The target was a SPOR domain-containing protein from Streptomyces.

Target sequence: MSTLTAQMSSDGGPWRLYVVLYGESEWPTARFASGPVPTGADRREALAALGYEVVPGAEWAWIEDSQKPDDDSTPVVLIAAVDVREQEEVTA

Starting antibody Fv: VH: QVQLVQSGAEVKKPGASVKVSCKASGYNFEKYLLNWVRQAPGQGLEWMGEIIPSIGNAYYDEKFQGRVTMTRDTSISTAYMELSRLRSDDTAVYYCARDVYRKKDRETYWGQGTTVTVSS VL: DIQMTQSPSFLSASVGDRVTITCRASQSIYQALAWYQQKPEKAPKRLIYKTSTLESGVPSRFSGSGSGTEFTLTISSLQPEDFATYYCQQSGSDPKTFGQGTKLEIK

Computed backbone of the complex, before any changes:
């Protein structure tokens, strides 16, 4: 079972949660309506809908940056990250 | 077998609303994203939005923002798409579709489509 | 929104022909491009994702290539069952968008 990273970020609009697949140009992504930061429970359910789960014991880590990296007058960008793994097959 | 079964054809007048249902079976409805896509007669496909069924959160293409609402009832494994203030160019076949990200379940599944006709 | 433009809109070809359908994105989508096949009165079926990866069960005569803004779907030896409309779809930027379609008619 490989450990992967999921990230959640916003560019000022809706939050998006995606699983980073290095070397790939397309990552599994779930999208939230505009509004408050998705709760931990919301993120867990979104990851499940992508076929992933948070690794037991892993915690979300938040990183603050500027939209333009060397210009702290530009809007703040927040990125949350957590270790995830593929879920076992889910069937009805 | 995974199935997505949609409600029947609708004929509407401009200004009305339509609500299309999509009943899922053969898989865990709450554990997969569901998308809505439409296709006008003789034209291509247009993505409308997605819903996370377990929490009911939906994200819409900006073109439909303010006119579309995507919901679900998890107790009957059914998703809904409602489009309001209909106009003639909303005439299309509307599809629900399930995305797949799991290694062992890579097929995409689409509903049979629901024809919505908007005419005077 | 990223506009996806397909060419040609219509293509008429004979069994055994090699056909190529082109899809252009209005800005780079890297390789986040899928191809769908839709037969009359049926929902679309995904054939290819990530530009060139075939879905399970799709005949090897189908192939995809490209990157950035230019992408192609190729059918190396056209079969009668390939009569359909083909669509590209980008998923590199929100919202996901489709090309307008290419109707492939078999003579």
């Amino acid at each position: 079972m490989s450990t992967l990273t999921a990230q959640m970020s916003s560019d000022g609009g809706p939050w998006r949660l995606y699983v980073v697949l290095y070397g790939e140009s397309e990552w599994p992504t779930a999208r939230f309506a505009s509004g408050p930061v998705p709760t931990g429970a919301d993120r867990r359910e979104a990851l499940a809908a992508l076929g992933y789960e948070v690794v037991p014991g892993a915690e979300w880590a938040w990183i603050e940056d500027s939209q333009k990296p060397d210009d702290d007058s530009t809007p703040v960008v927040l990125i949350a990250a957590v270790d995830v793994r593929e879920q076992e097959e889910v069937t009805a | 077998q995974v199935q997505l079964v949609q409600s029947g054809a609708e004929v509407k007048k401009p200004g009305a609303s339509v609500k299309v249902s999509c009943k899922a079976s053969g898989y865990n409805f709450e554990k997969y994203l569901l998308n809505w896509v439409r296709q006008a007669p003789g034209q291509g496909l247009e993505w409308m939005g997605e819903i996370i069924p377990s929490i009911g959160n939906a994200y819409y293409d900006e073109k439909f923002q303010g006119r579309v609402t995507m919901t679900r009832d998890t107790s009957i494994s059914t998703a809904y798409m409602e489009l309001s203030r209909l106009r003639s160019d909303d005439t299309a076949v509307y599809y629900c579709a399930r995305d797949v990200y799991r290694k062992k379940d890579r097929e995409t599944y689409w509903g049979q489509g629901t024809t919505v006709t908007v005419s005077s | 929104d990223i506009q996806m433009t397909q060419s040609p809109s219509f293509l008429s070809a004979s069994v055994g022909d090699r056909v190529t359908i082109t899809c252009r994105a209005s800005q780079s989508i890297y390789q986040a491009l899928a191809w769908y096949q839709q037969k009359p009165e049926k929902a679309p079926k995904r054939l290819i994702y990530k530009t060139s990866t075939l879905e399970s069960g799709v005949p090897s005569r189908f192939s995809g290539s490209g990157s950035g803004t230019e992408f192609t779907l190729t059918i190396s030896s056209l079969q009668p069952e390939d009569f359909a409309t083909y669509y590209c779809q980008q998923s590199g930027s929100d919202p996901k968008t489709f090309g307008q379609g290419t109707k492939l008619e078999i003579k």

All structures were predicted, and every effect on binding was computed from those models rather than measured.

## Variant 1: H:Leu33 and H:Arg102

The starting design, as the initial reference, received two changes: H:leucine 33 to isoleucine and H:arginine 102 to serine. (H: and L: mark the heavy and light chains, each numbered sequentially; target residues have no prefix.) H:Leu33 had rested against Ala30, Ala49 and Leu50. H:Arg102 had hydrogen-bonded to Gln87 and the Ala48 backbone while touching Gly51 and Val90.

The calculation disfavored the pair, and the reference was kept. H:Ile33 no longer reached Leu50, H:Ser102 made no steady contact, and hydrogen bonds to Ala33 and Ser25 disappeared elsewhere. Serine was probably too short to replace arginine, although either change could have contributed.

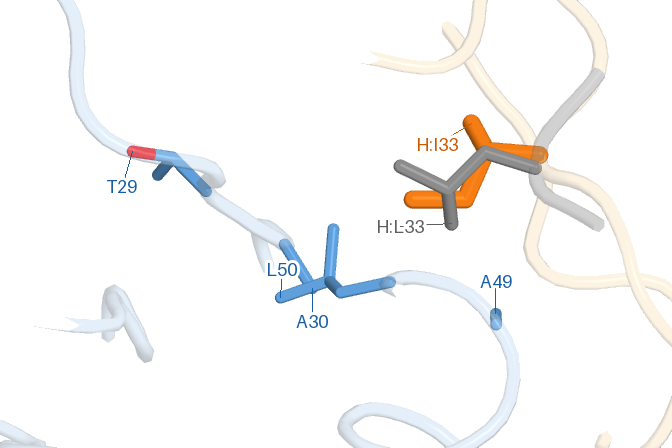
H:leucine 33 to isoleucine, with the old side chain in gray, the new one in orange, and target residues including Ala30, Ala49 and Leu50 in blue. Only one of the repeated predictions is pictured each time, with dashes for its possible hydrogen bonds; the description keeps to bonds found in a majority of the models.

## Variant 2: H:Ile55 and L:Lys50

This variant combined H:isoleucine 55 to histidine with L:lysine 50 to arginine. The isoleucine had lain against Asp42 and Glu45, and the lysine had formed a salt bridge with Glu24.

It was strongly disfavored, and no reliable binding arrangement emerged. Since arginine preserved the positive charge, altered shape at either site or greater polarity at H:55 was a likelier cause.

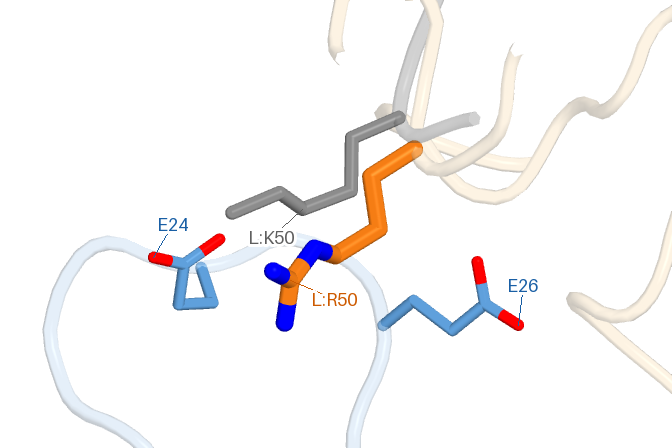
L:lysine 50 to arginine near Glu24 and Glu26, superimposed on the reference pose.

## Variant 3: H:Ser54 and L:Ser91

The changes were H:serine 54 to histidine and L:serine 91 to histidine. These serines had hydrogen-bonded to Glu45 and Glu26, respectively.

The calculation disfavored the combination by a wide margin and could not place the antibody with confidence. A rigid ring may have fitted poorly where a small hydroxyl had met a carboxylate, at one site or both.

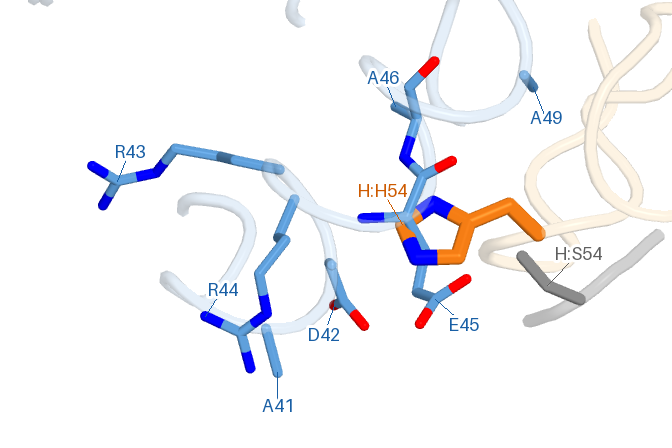
H:serine 54 to histidine near Asp42, Glu45 and Ala46, laid onto the reference pose.

## Variant 4: H:Arg102

A single change, H:arginine 102 to isoleucine, replaced the hydrogen-bonding partner of Gln87 and the Ala48 backbone.

This alone was heavily disfavored, leaving no dependable model of the complex. The end of the target helix appeared to need a long hydrogen-bond donor, a role that a branched hydrocarbon could not fill.

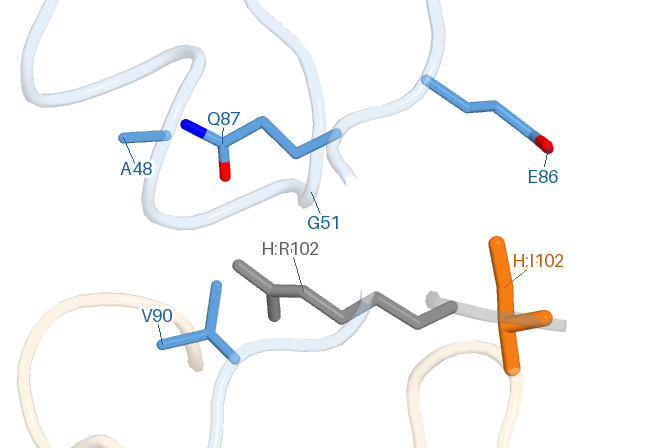
H:arginine 102 to isoleucine near Ala48, Gly51 and Gln87, overlaid on the reference pose.

## Variant 5: H:Asn28 and H:Arg102

Here H:asparagine 28 to aspartate accompanied H:arginine 102 to tyrosine. The asparagine had only grazed Val90, whereas the arginine had linked Ala48 and Gln87.

The variant was strongly disfavored, and its placement was uncertain. Tyrosine probably could not reproduce arginine's flexible reach and multiple donors, though the added charge at H:28 was not tested separately.

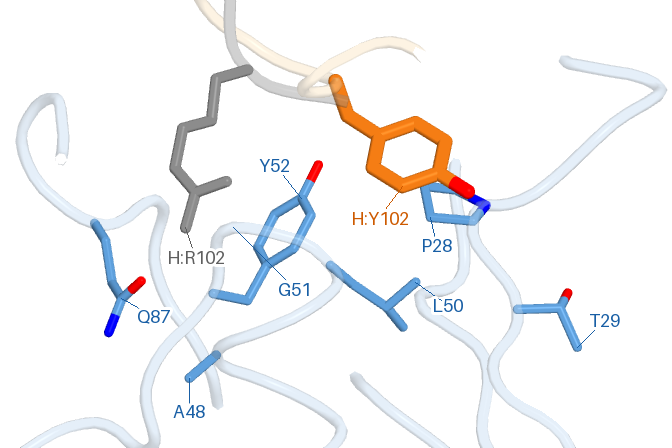
H:arginine 102 to tyrosine near Ala48, Leu50 and Gln87, superimposed on the reference pose.

## Variant 6: L:Ser91

The change of L:serine 91 to lysine replaced a hydroxyl that had hydrogen-bonded to Glu26.

The calculation was essentially indifferent, so the serine stayed. L:Lys91 lay against Glu26 without forming a salt bridge, and this packing may have offset the lost hydrogen bond. The position could evidently accommodate a longer, flexible side chain.

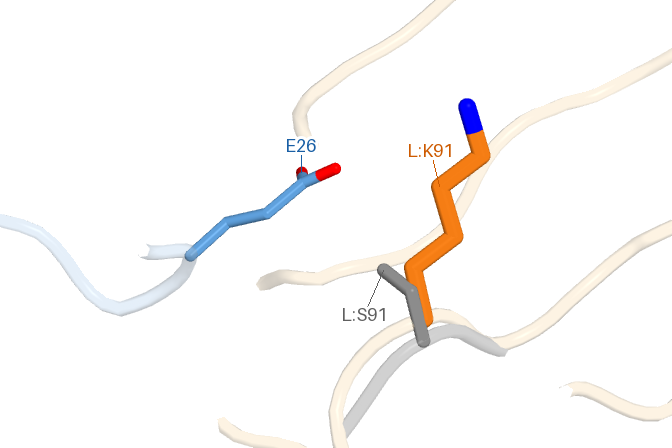
L:serine 91 to lysine beside Glu26.

## Variant 7: H:Ile52 and H:Lys104

This variant paired H:isoleucine 52 to leucine with H:lysine 104 to glycine. The isoleucine had contacted Phe32 and Ala46, while the lysine had only brushed Glu89.

The pair was favored by the calculation and became the reference. H:Leu52 settled against Glu45 and Ala46, and H:Gly104 had no lasting contact. H:Arg102 gained a hydrogen bond to the Ala49 backbone, H:Asn57 switched from the backbone of Ala33 to that of Arg31, and H:Leu33 lost Ala49 and Leu50. Leucine may have fitted the helix better, or glycine may have relaxed the loop bearing H:Arg102.

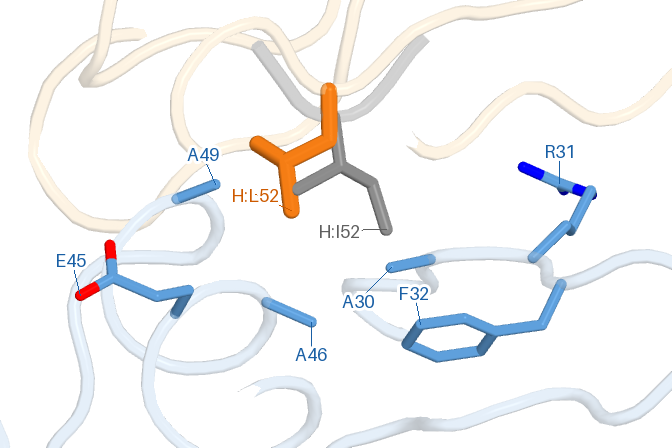
H:isoleucine 52 to leucine among Phe32, Glu45 and Ala46.

## Variant 8: H:Tyr101 and L:Asp94

The changes were H:tyrosine 101 to phenylalanine and L:aspartate 94 to asparagine. The tyrosine had sat against Leu21, Glu26, Trp27 and Pro28, and the aspartate had formed salt bridges with Arg16 and Arg31.

Although conservative in shape, the pair was sharply disfavored and gave no trustworthy complex. Removing a negative charge beside two arginines was a plausible cause, but the missing tyrosine hydroxyl could also have mattered.

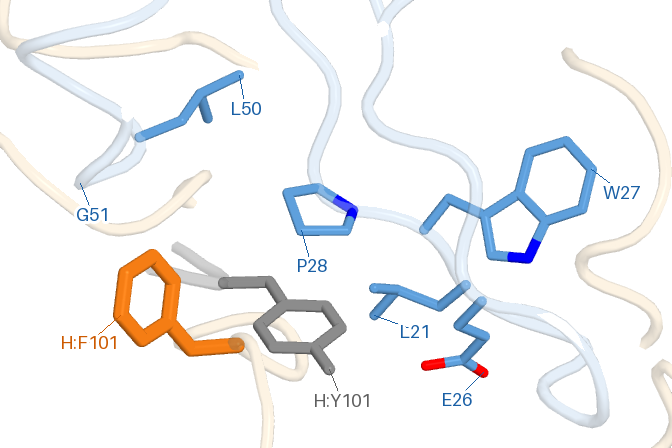
H:tyrosine 101 to phenylalanine near Leu21, Glu26, Trp27 and Pro28.

## Variant 9: H:Asn57

The sole change was H:asparagine 57 to serine. In the reference, the asparagine had touched Phe32 and hydrogen-bonded to the Arg31 backbone.

The calculation favored serine, which was carried forward. H:Ser57 bonded to the Ala33 backbone, while H:Ser54 gained packing with Glu45 and H:Ile55 with Phe32. The smaller side chain probably let this loop sit more snugly while retaining a polar anchor.

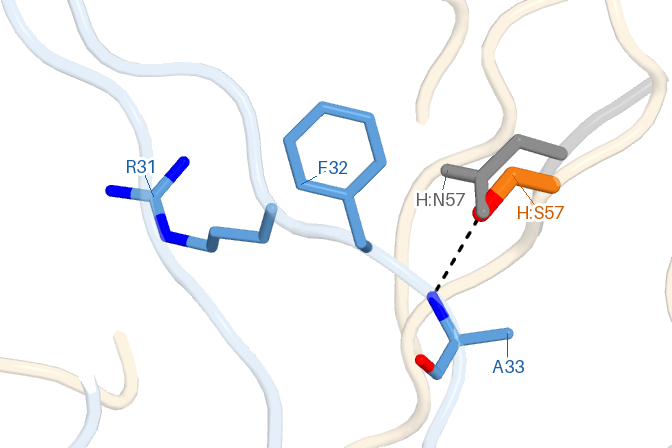
H:asparagine 57 to serine alongside Arg31, Phe32 and Ala33.

## Variant 10: H:Lys31

The change of H:lysine 31 to serine altered a residue in glancing contact with Ala48, Ala49 and Gln87.

It was disfavored and was not retained. Serine still skimmed the alanines but missed Gln87, and L:Lys50 recovered a salt bridge with Glu24. These contacts did not explain the result, though losing a positive charge near an acidic target may have contributed.

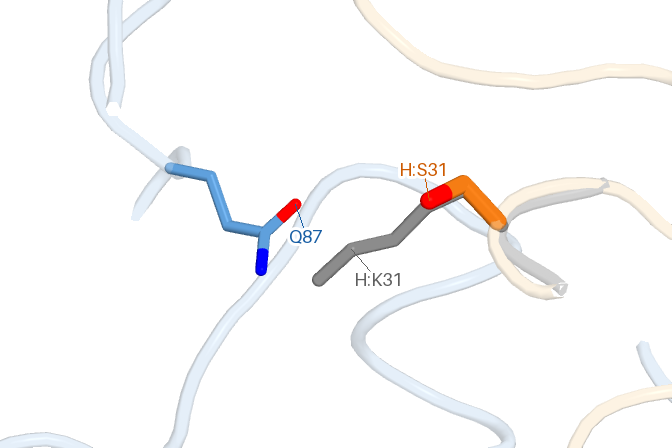
H:lysine 31 to serine near Gln87.

## Variant 11: H:Ile55

Next came H:isoleucine 55 to tyrosine, at a position nestled against Phe32, Asp42 and Glu45.

The calculation weighed heavily against it and found no convincing arrangement. Together with the histidine in variant 2, this suggested that the site suited a compact aliphatic side chain better than a polar aromatic one.

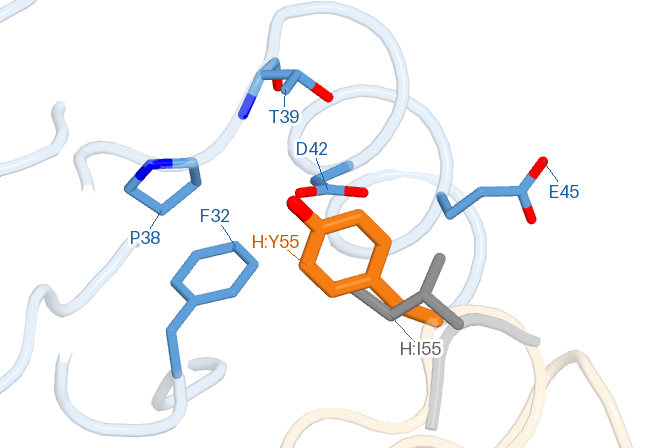
H:isoleucine 55 to tyrosine near Phe32, Asp42 and Glu45, laid onto the reference pose.

## Variant 12: H:Glu30 and L:Tyr30

This variant joined H:glutamate 30 to serine with L:tyrosine 30 to glycine. The glutamate had made no consistent target contact, and the tyrosine had only just reached Ser25.

Favored by the calculation, both changes entered the reference. Neither new residue gained a contact, but L:Ala32 now lay against Ser25 and L:Lys50 formed its salt bridge with Glu24. Glycine may have let the light-chain loop settle, or removing the glutamate may have eased repulsion from the acidic target; the two effects were not separated.

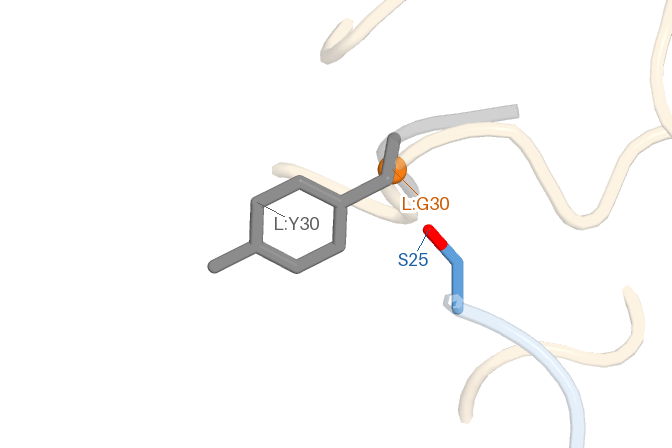
L:tyrosine 30 to glycine beside Ser25.

## Variant 13: H:Glu50 and H:Tyr101

The changes were H:glutamate 50 to aspartate and H:tyrosine 101 to alanine. The glutamate had held Arg31 through a salt bridge and a hydrogen bond to its backbone, while the tyrosine had covered Glu26, Trp27 and Pro28.

The combination was strongly disfavored, with no reliably placed complex. Aspartate may have been too short to make both interactions, and alanine would have removed most of the tyrosine's packing surface.

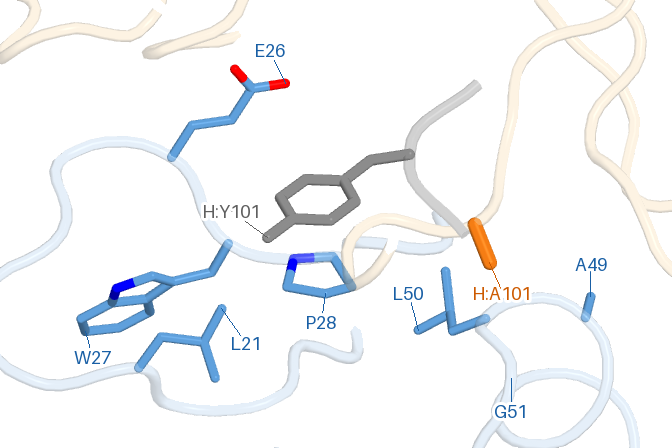
H:tyrosine 101 to alanine near Glu26, Trp27 and Pro28, overlaid on the reference pose.

## Variant 14: H:Glu50 and H:Tyr59

Here H:glutamate 50 to glycine was combined with H:tyrosine 59 to threonine. Both original residues had engaged Arg31, and the tyrosine had also touched Pro14.

By a large margin, the calculation disfavored this variant. The antibody adopted a different pose, with H:Thr59 against Tyr22 and H:Gly50 scarcely reaching it. Losing two partners of Arg31 at once probably removed an anchor that had set the orientation.

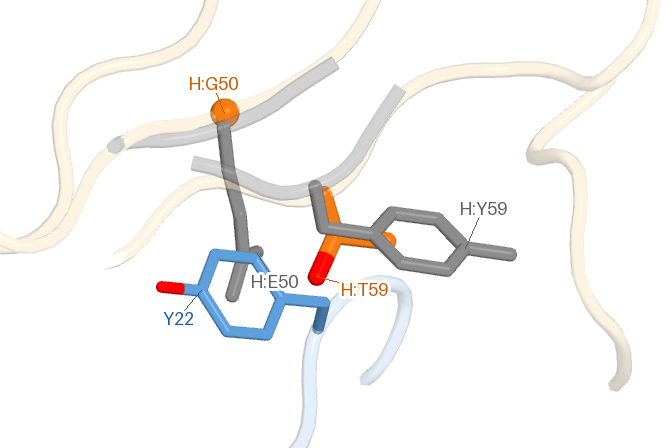
H:tyrosine 59 to threonine and H:glutamate 50 to glycine near Tyr22, with the reference antibody laid onto the new pose.

## Variant 15: L:Ala32

The change of L:alanine 32 to tyrosine enlarged a residue that had rested on Ser25.

It was strongly disfavored, and the reference stood. L:Tyr32 hydrogen-bonded to the Ser25 backbone and contacted Glu26, while H:Tyr101 and L:Lys50 gained packing. However, L:Ser91 lost its hydrogen bond to Glu26, and H:Leu52 lost contact with Glu45. The ring may have made its local gains by shifting the wider interface.

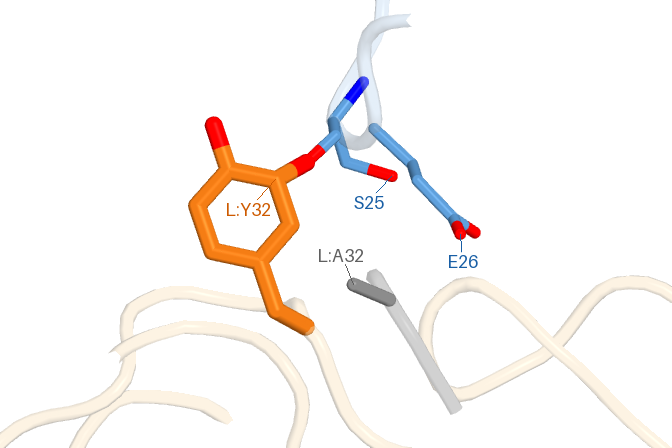
L:alanine 32 to tyrosine beside Ser25 and Glu26.

## The resulting design and the target's preferences

The best design overall was variant 12: VH: QVQLVQSGAEVKKPGASVKVSCKASGYNFSKYLLNWVRQAPGQGLEWMGEILPSIGSAYYDEKFQGRVTMTRDTSISTAYMELSRLRSDDTAVYYCARDVYRKGDRETYWGQGTTVTVSS VL: DIQMTQSPSFLSASVGDRVTITCRASQSIGQALAWYQQKPEKAPKRLIYKTSTLESGVPSRFSGSGSGTEFTLTISSLQPEDFATYYCQQSGSDPKTFGQGTKLEIK

It carried H:Ser30, H:Leu52, H:Ser57, H:Gly104 and L:Gly30. The calculation strongly favored it over the starting design, and its interface was predicted with confidence.

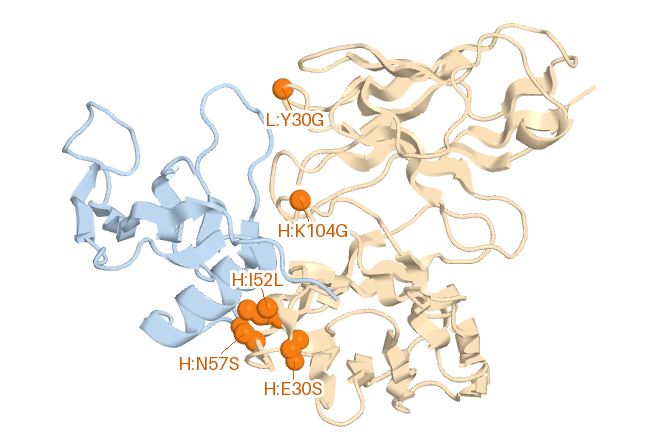
The whole final complex, with the target in pale blue, the antibody in pale orange and side chains differing from the start as orange spheres.

The predictions favored a binder that surrounded Arg31 with the acidic H:Glu50 and L:Asp94 and the aromatic H:Tyr59, and that laid H:Tyr101 across Glu26 to Pro28, although these positions were tested only in pairs. The clearest requirement was a long hydrogen-bond donor, H:Arg102, reaching Gln87 and the backbone of Ala48 and Ala49. Basic residues also met target glutamates in the final model: L:Lys50 paired with Glu24, and the untested H:Lys103 and H:Arg106 with Glu86 and Glu26.

Around Phe32 and the helix bearing Glu45, the favored pattern was aliphatic packing from H:Leu52 and H:Ile55, with small hydroxyls at H:Ser54 and H:Ser57. Beside Ser25, the predictions preferred a small residue at L:32, while L:91 tolerated serine or lysine. They argued against aromatic bulk at H:55 or L:32, against giving up H:Arg102 or H:Lys31, and against trimming or neutralizing the partners of Arg31.